Client: What surface does this nanobody cover on its target, a DUF6894 family protein from Methylobacterium?

Target: MARYFFDVIDGRTISDEVGLDLADLAALRREAMRLLPEIARDEMHNDDRDVQTLAIMVRDEAGQPIYTANLSYAGIWLRS

Starting nanobody: QVQLQESGGGLVQAGGSLRLSCAASGSDSRFYRYDWDRQAPGKQRELVATILGSSGARYADSVKGRFTISRDNAKNTVYLQMNSLKPEDTAVYYCNARDMSSSESAPEYWGQGTQVTVSS

A model of the two together, with the target as the first chain:
């Protein structure tokens, strides 16, 4: 078990000061991949922007980044 | 303008349970993060639980295994289920929401607090 911190990045950073104890790196990846689509879905429902990039940055207890997951989306008007 | 309103506090015996609620109303702002903080008399406010997105729960070590944070997006409500309460959990509990809008001074929104008292 080790503790990992999952920061959310959307132009700015919401830092995770608490962290989550996880058994291994596979669990870490699963958590990042679980969180990212949830946040993106909420963004698309509540934001009028057509272009956005979201990231999860995972840090270990030493503060070292060890994993990142990114998602980008774009909506495009096809008439002028 | 976002408003947060806590409820569910009260007096409970040690070993008991309470469920706090935090209802968000006002503007349709997105919040990546909700927190529950608490402040006991004569002590500094401390972070108790946080939720990232809809289900990314995190807990302070002092409450891990006893408290559960959850979120109901349909009701714009965040909950704190507090089990196995101890007298040390006596405090005013505050809900906080953080907005990651594109504004450089993105606001934190705080509720008024709800008192939780745990008797021995």

Consultant: It covers a stretch of strands and loops and the neighboring helical face, where acidic residues surround hydrophobic ones such as target V8, I14 and I39. Numbering is sequential along each chain, with no antibody scheme. Structures are modeled, and every binding verdict is a prediction rather than a measurement. We compare each mutant with the baseline, the best design so far.

Client: Do S54T and G56I in CDR2 increase binding, decrease it or leave it unchanged?

Consultant: They decrease predicted binding. Binder S54 makes a backbone hydrogen bond to target E38, and G56 lies beside the helix. Branched side chains may crowd this spot, but the mutant has no reliable pose to check.

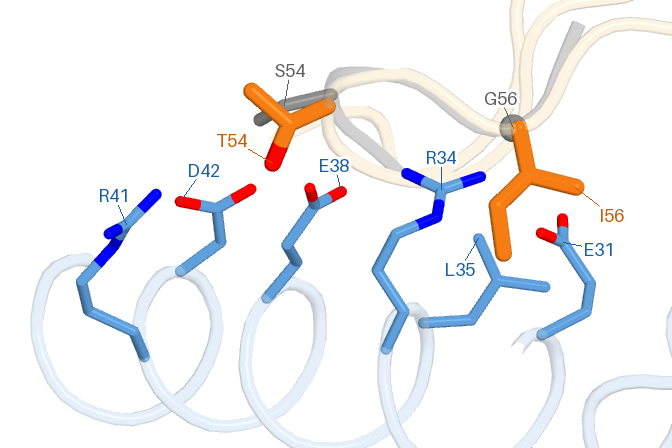
S54T and G56I, overlaid on the earlier pose near target E31, R34 and E38, with old side chains gray, new ones orange and target residues blue. Each close-up shows one of several predicted models, with close polar atoms joined by dashes; only those that persist from model to model count as bonds in the text.

Client: Tighter or looser after Y32F in CDR1?

Consultant: Tighter, by prediction, so this becomes the baseline. Both rings pack against target V8, I14 and I39, and losing the hydroxyl plausibly suits that greasy patch. Binder R71 also gains a salt bridge to target D42.

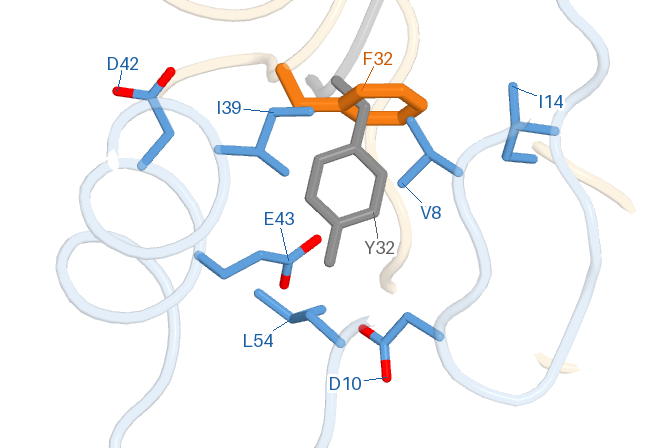
Y32F beside target V8, I14 and I39.

Client: True or false: the S29Y, R30N, F32V, R58W mutant binds less tightly than the baseline.

Consultant: True, it is predicted to bind far less tightly, with no dependable pose. It gives up the F32 ring and binder R58's salt bridges to target D16 and E31. Either loss could matter.

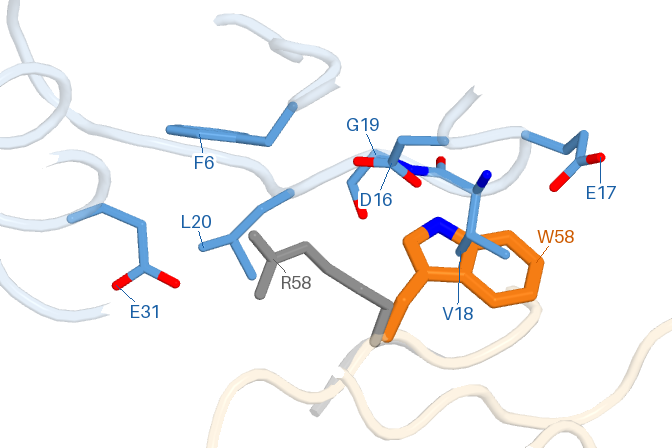
R58W, overlaid on the earlier pose near target D16, V18 and E31.

Client: Would L52E, G53T, S55P and S105M make the binder better?

Consultant: Probably not; it looks much worse, and the model cannot place it confidently. L52E puts a charge where leucine meets target L35, while proline removes the hydroxyl and backbone NH that S55 can offer target R34 and E38. Both are plausible causes.

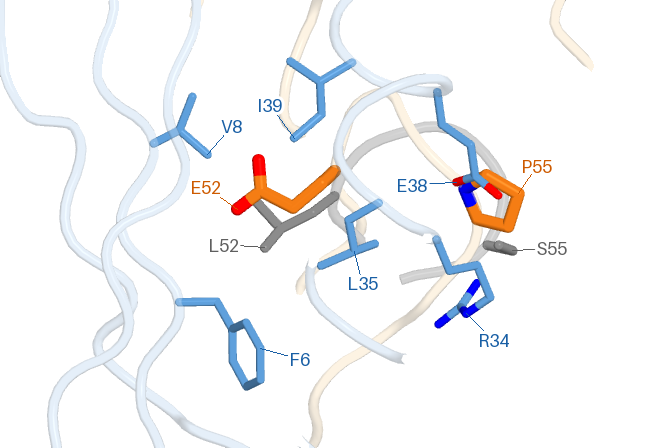
L52E and S55P, overlaid on the earlier pose near target R34, L35 and E38.

Client: Is S105A in CDR3 enhancing, neutral or detrimental for affinity?

Consultant: Neutral, as predicted. Neither side chain makes lasting contact with the target, so the baseline stays.

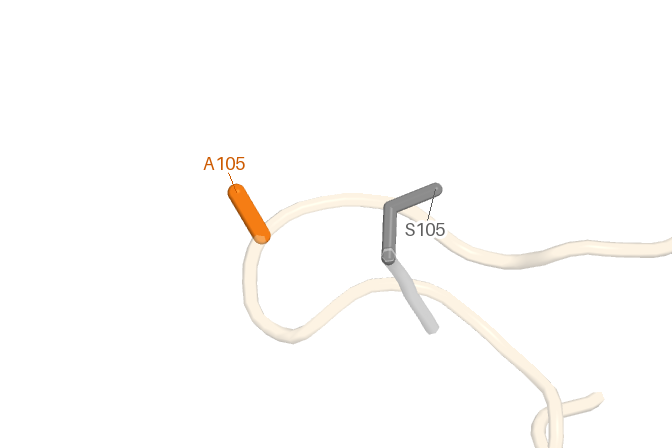
S105A, with no target residue close enough to draw.

Client: In what direction, if any, would D99S and S101R in CDR3 move binding?

Consultant: Sharply upward in the prediction, and both carry forward. Binder S101 only grazes target R12, whereas R101 forms a salt bridge with target E43 and rests against D47. S99 loses a backbone hydrogen bond to target R12 but sheds a negative charge. The pair probably suits this acidic edge, though their shares are unknown.

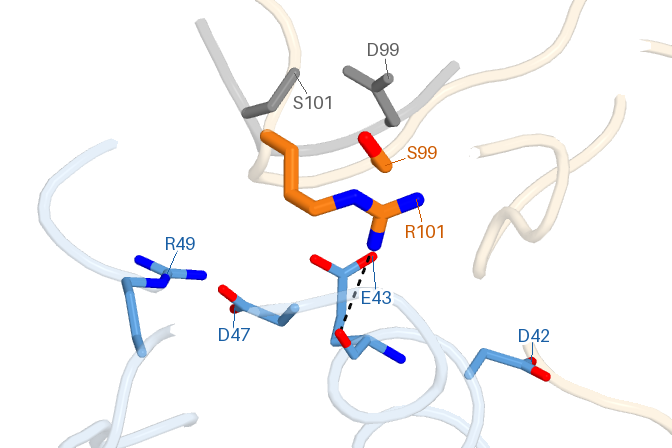
D99S and S101R near target D42, E43 and D47.

Client: How would you classify the effect of R98K and M100V on binding?

Consultant: Predicted binding is essentially unchanged, so the baseline stands. Binder K98 touches target I14 as arginine does, and V100 keeps methionine's packing on target V8, D10, I14 and E43. Added backbone hydrogen bonds to target G11 and R12 bring no evident net gain.

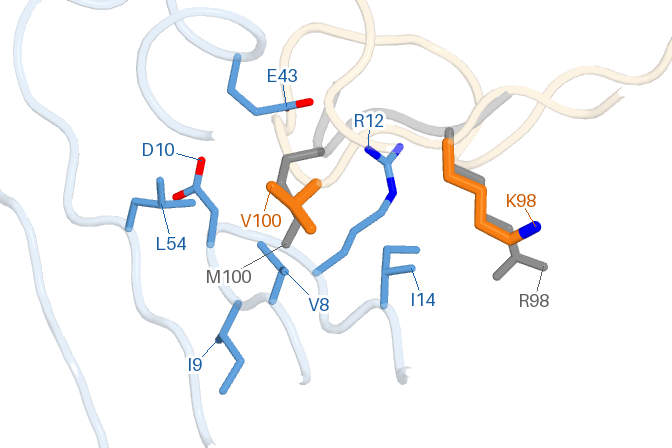
R98K and M100V near target V8, R12 and I14.

Client: Tighter or looser with S27E and G56S?

Consultant: Much looser, in the model. Binder E27 has no stable contact. S56 gains a hydrogen bond to target E31, but binder R58 loses its salt bridge there and S55 its bonds to target E38. Even a small side chain at 56 may disturb its neighbors.

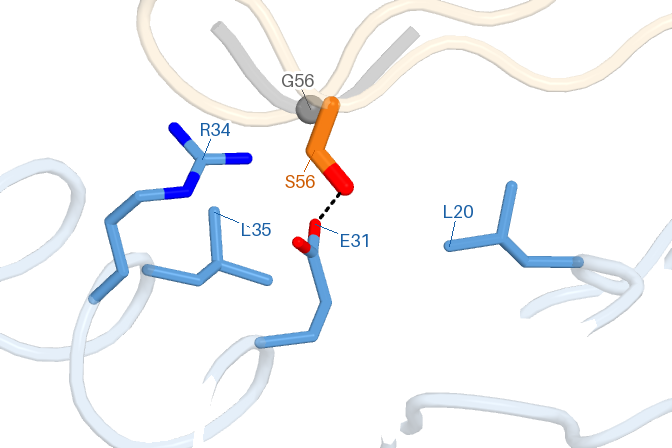
G56S beside target E31, R34 and L35.

Client: True or false: the F31L, S54G mutant binds less tightly.

Consultant: True, and by a large predicted margin. Binder L31 gains packing on the helix, but the pose shifts. Position 54 trades hydrogen bonds with target E38 and R41 for one with E31, and binder R30 loses its salt bridge to target D42. The serine may help position the loop.

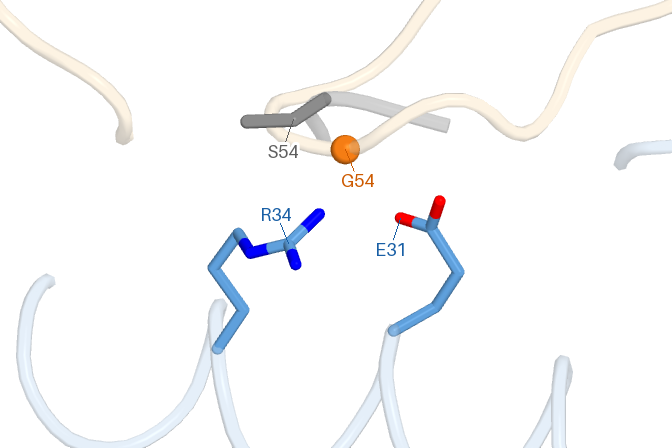
S54G near target E31 and R34, with the old binder overlaid on the new pose.

Client: Would A57I, E104N, A106N and P107G improve the binder?

Consultant: Probably, yes; the prediction improves, and all four join the baseline. Two CDR3 positions without steady contacts now engage: N104 makes a backbone hydrogen bond to target R12, and N106 packs on target I14 and bonds to the S15 backbone. I57 and G107 remain peripheral. The pose also shifts, bringing binder L52 onto target F6, so no single substitution earns the credit.

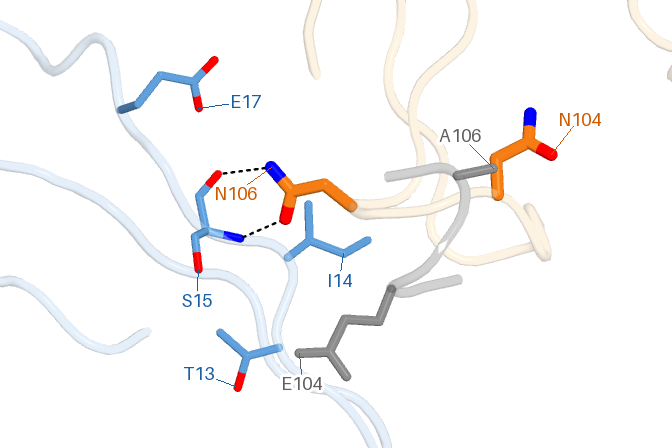
E104N and A106N near target I14 and S15, with the old binder overlaid on the new pose.

Client: Are R30N, I57D, S102R and N106D enhancing, neutral or detrimental?

Consultant: Strongly detrimental to predicted affinity. Binder R102 sits against the like charge of target R12, and D106 loses asparagine's hold on target I14 and S15. The pose moves, parting binder L52 from target F6. Two extra aspartates may also suit this acidic surface poorly.

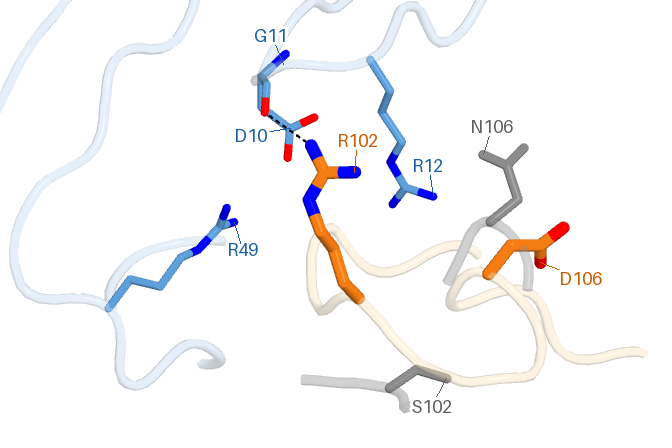
S102R and N106D near target D10 and R12, with the old binder overlaid on the new pose.

Client: Which way would F32S, S54R, S55G and R101S move binding?

Consultant: Steeply downward, by prediction, leaving no trustworthy pose. The mutant removes the ring on the hydrophobic patch, the serine that bonds to target R34 and E38, and the arginine on target E43. These losses probably compound.

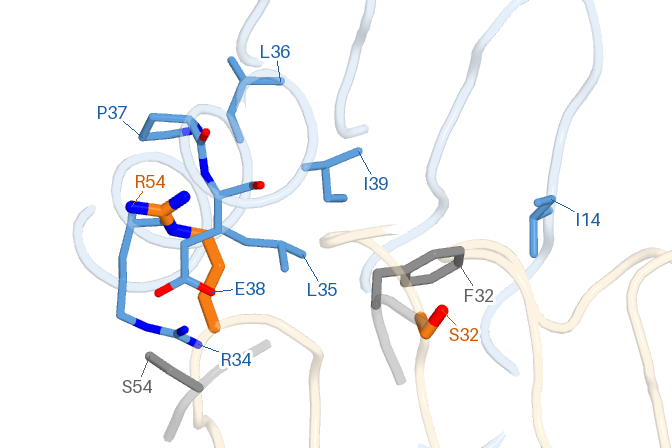
F32S and S54R, overlaid on the earlier pose near target I14, R34 and E38.

Client: Is binding increased, decreased or unchanged by L52G and G56T?

Consultant: Greatly decreased in the prediction, with the pose unresolved. Binder L52 packs against target F6, L20 and L35. Glycine would likely leave a hollow there, while threonine adds bulk beside the helix.

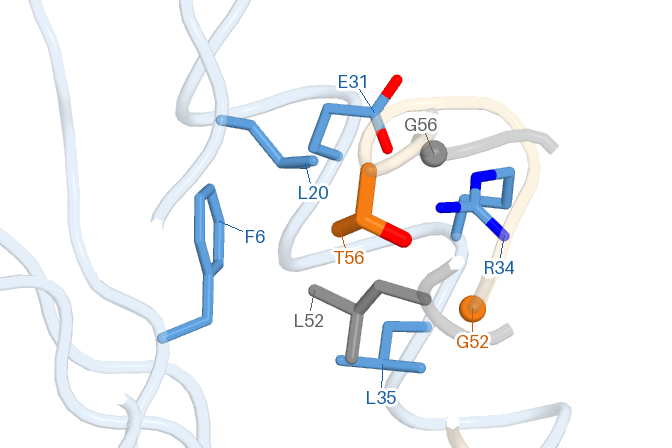
L52G and G56T, overlaid on the earlier pose near target F6, L20 and L35.

Client: Tighter or looser after F32V and R33N?

Consultant: Far looser, as modeled, and the pose shifts. Binder V32 still touches target I14 and I39 but misses V8. Binder N33 loses arginine's salt bridges to target D16 and E17. Reach and charge may both contribute.

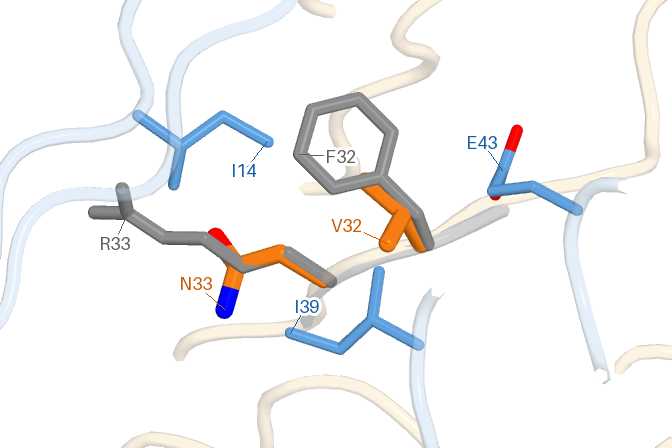
F32V and R33N near target I14 and I39, with the old binder overlaid on the new pose.

Client: True or false: the L52S, R58S, S99N, G107D mutant binds less tightly.

Consultant: True; predicted binding falls a long way, and no convincing pose emerges. Serine is probably too small to replace L52's hydrophobic packing or R58's hydrogen bonds to the target backbone at V18 and G19. Positions 99 and 107 have little contact to lose.

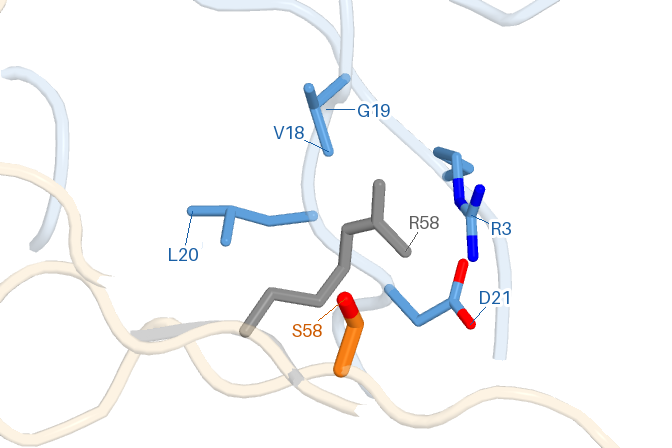
R58S near target V18, G19 and L20.

Client: Would S54A, R58K, R98I and S102Q make a better binder?

Consultant: Probably not; the prediction is worse. Binder A54 loses the side-chain bonds to target R34 and E38, and I98 the salt bridge to target E17. K58 keeps its charge but drops the bonds to the target backbone, suggesting that arginine's shape matters. Q102 adds packing on target R12 and I14, apparently too little to compensate.

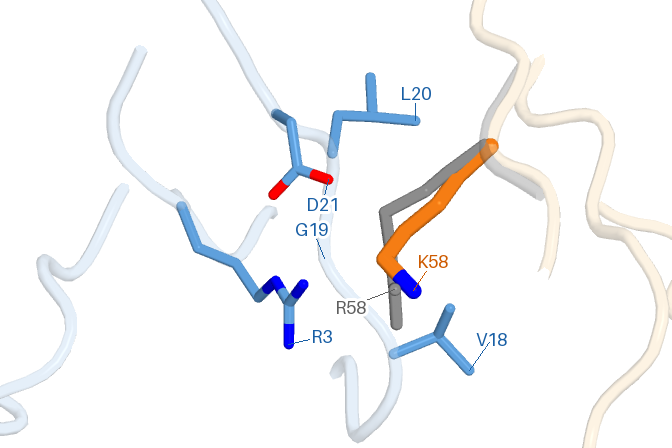
R58K near target V18, G19 and D21.

Client: For affinity, are R30L and F32W enhancing, neutral or detrimental?

Consultant: Detrimental, in the model. Binder W32 touches the same three target residues as phenylalanine, and L30 swaps packing on target D42 for a backbone hydrogen bond. These contacts don't explain the drop, though ring bulk or lost charge might.

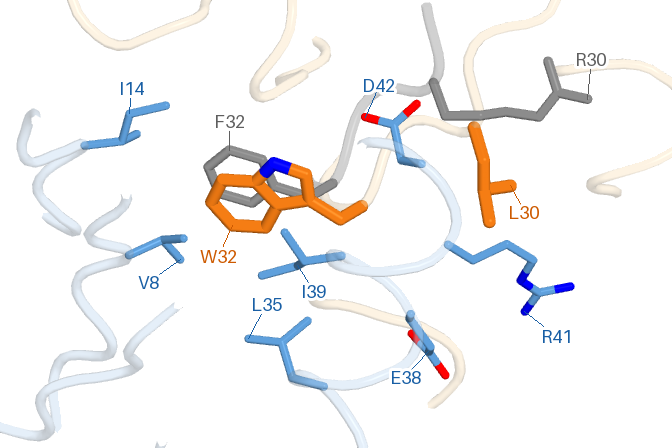
R30L and F32W near target V8, I39 and D42.

Client: In what direction, if any, does S55E move binding?

Consultant: None; predicted binding stays put, as does the baseline. Binder E55 rests against target R34, which serine only brushes, but forms no salt bridge, and binder R58 loses its packing on target V18.

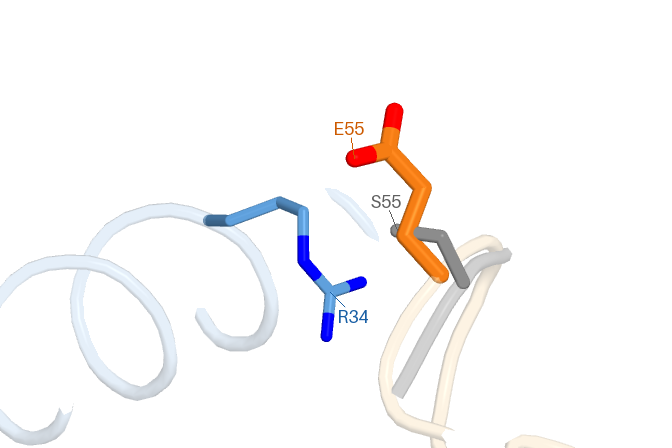
S55E beside target R34.

Client: Which design is best overall?

Consultant: The one carrying Y32F, A57I, D99S, S101R, E104N, A106N and P107G. Its modeled interface is confident, and its predicted binding is far better than the start's.

Final nanobody: QVQLQESGGGLVQAGGSLRLSCAASGSDSRFFRYDWDRQAPGKQRELVATILGSSGIRYADSVKGRFTISRDNAKNTVYLQMNSLKPEDTAVYYCNARSMRSSNSNGEYWGQGTQVTVSS

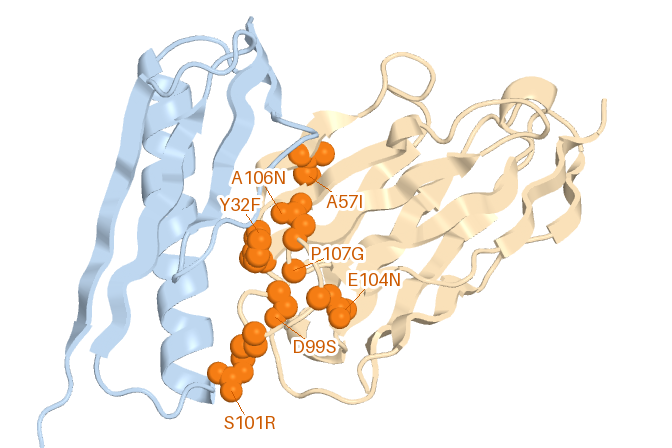
The final complex, with the target pale blue, the binder pale orange and side chains that differ from the start as orange spheres.

Client: So what does this target want from a binder?

Consultant: The predictions favor two hydrophobic anchors: binder F32 on target V8, I14 and I39, and binder L52 on target F6, L20 and L35. Around them, they favor arginines: binder R33 and R98 at the target's D16–E17 stretch, R58 along its V18–G19 backbone, and R101 by its E43. Small binder residues, S54 and G56, suit the helix. In CDR3, hydrophobic M100 and neutral, polar N104 and N106 fit the target loop around R12 and I14.

They argue against shrinking either anchor, enlarging position 56, stripping those arginines or placing positive charge against target R12. Apart from phenylalanine's advantage over tyrosine at 32, these preferences are inferred from combined substitutions.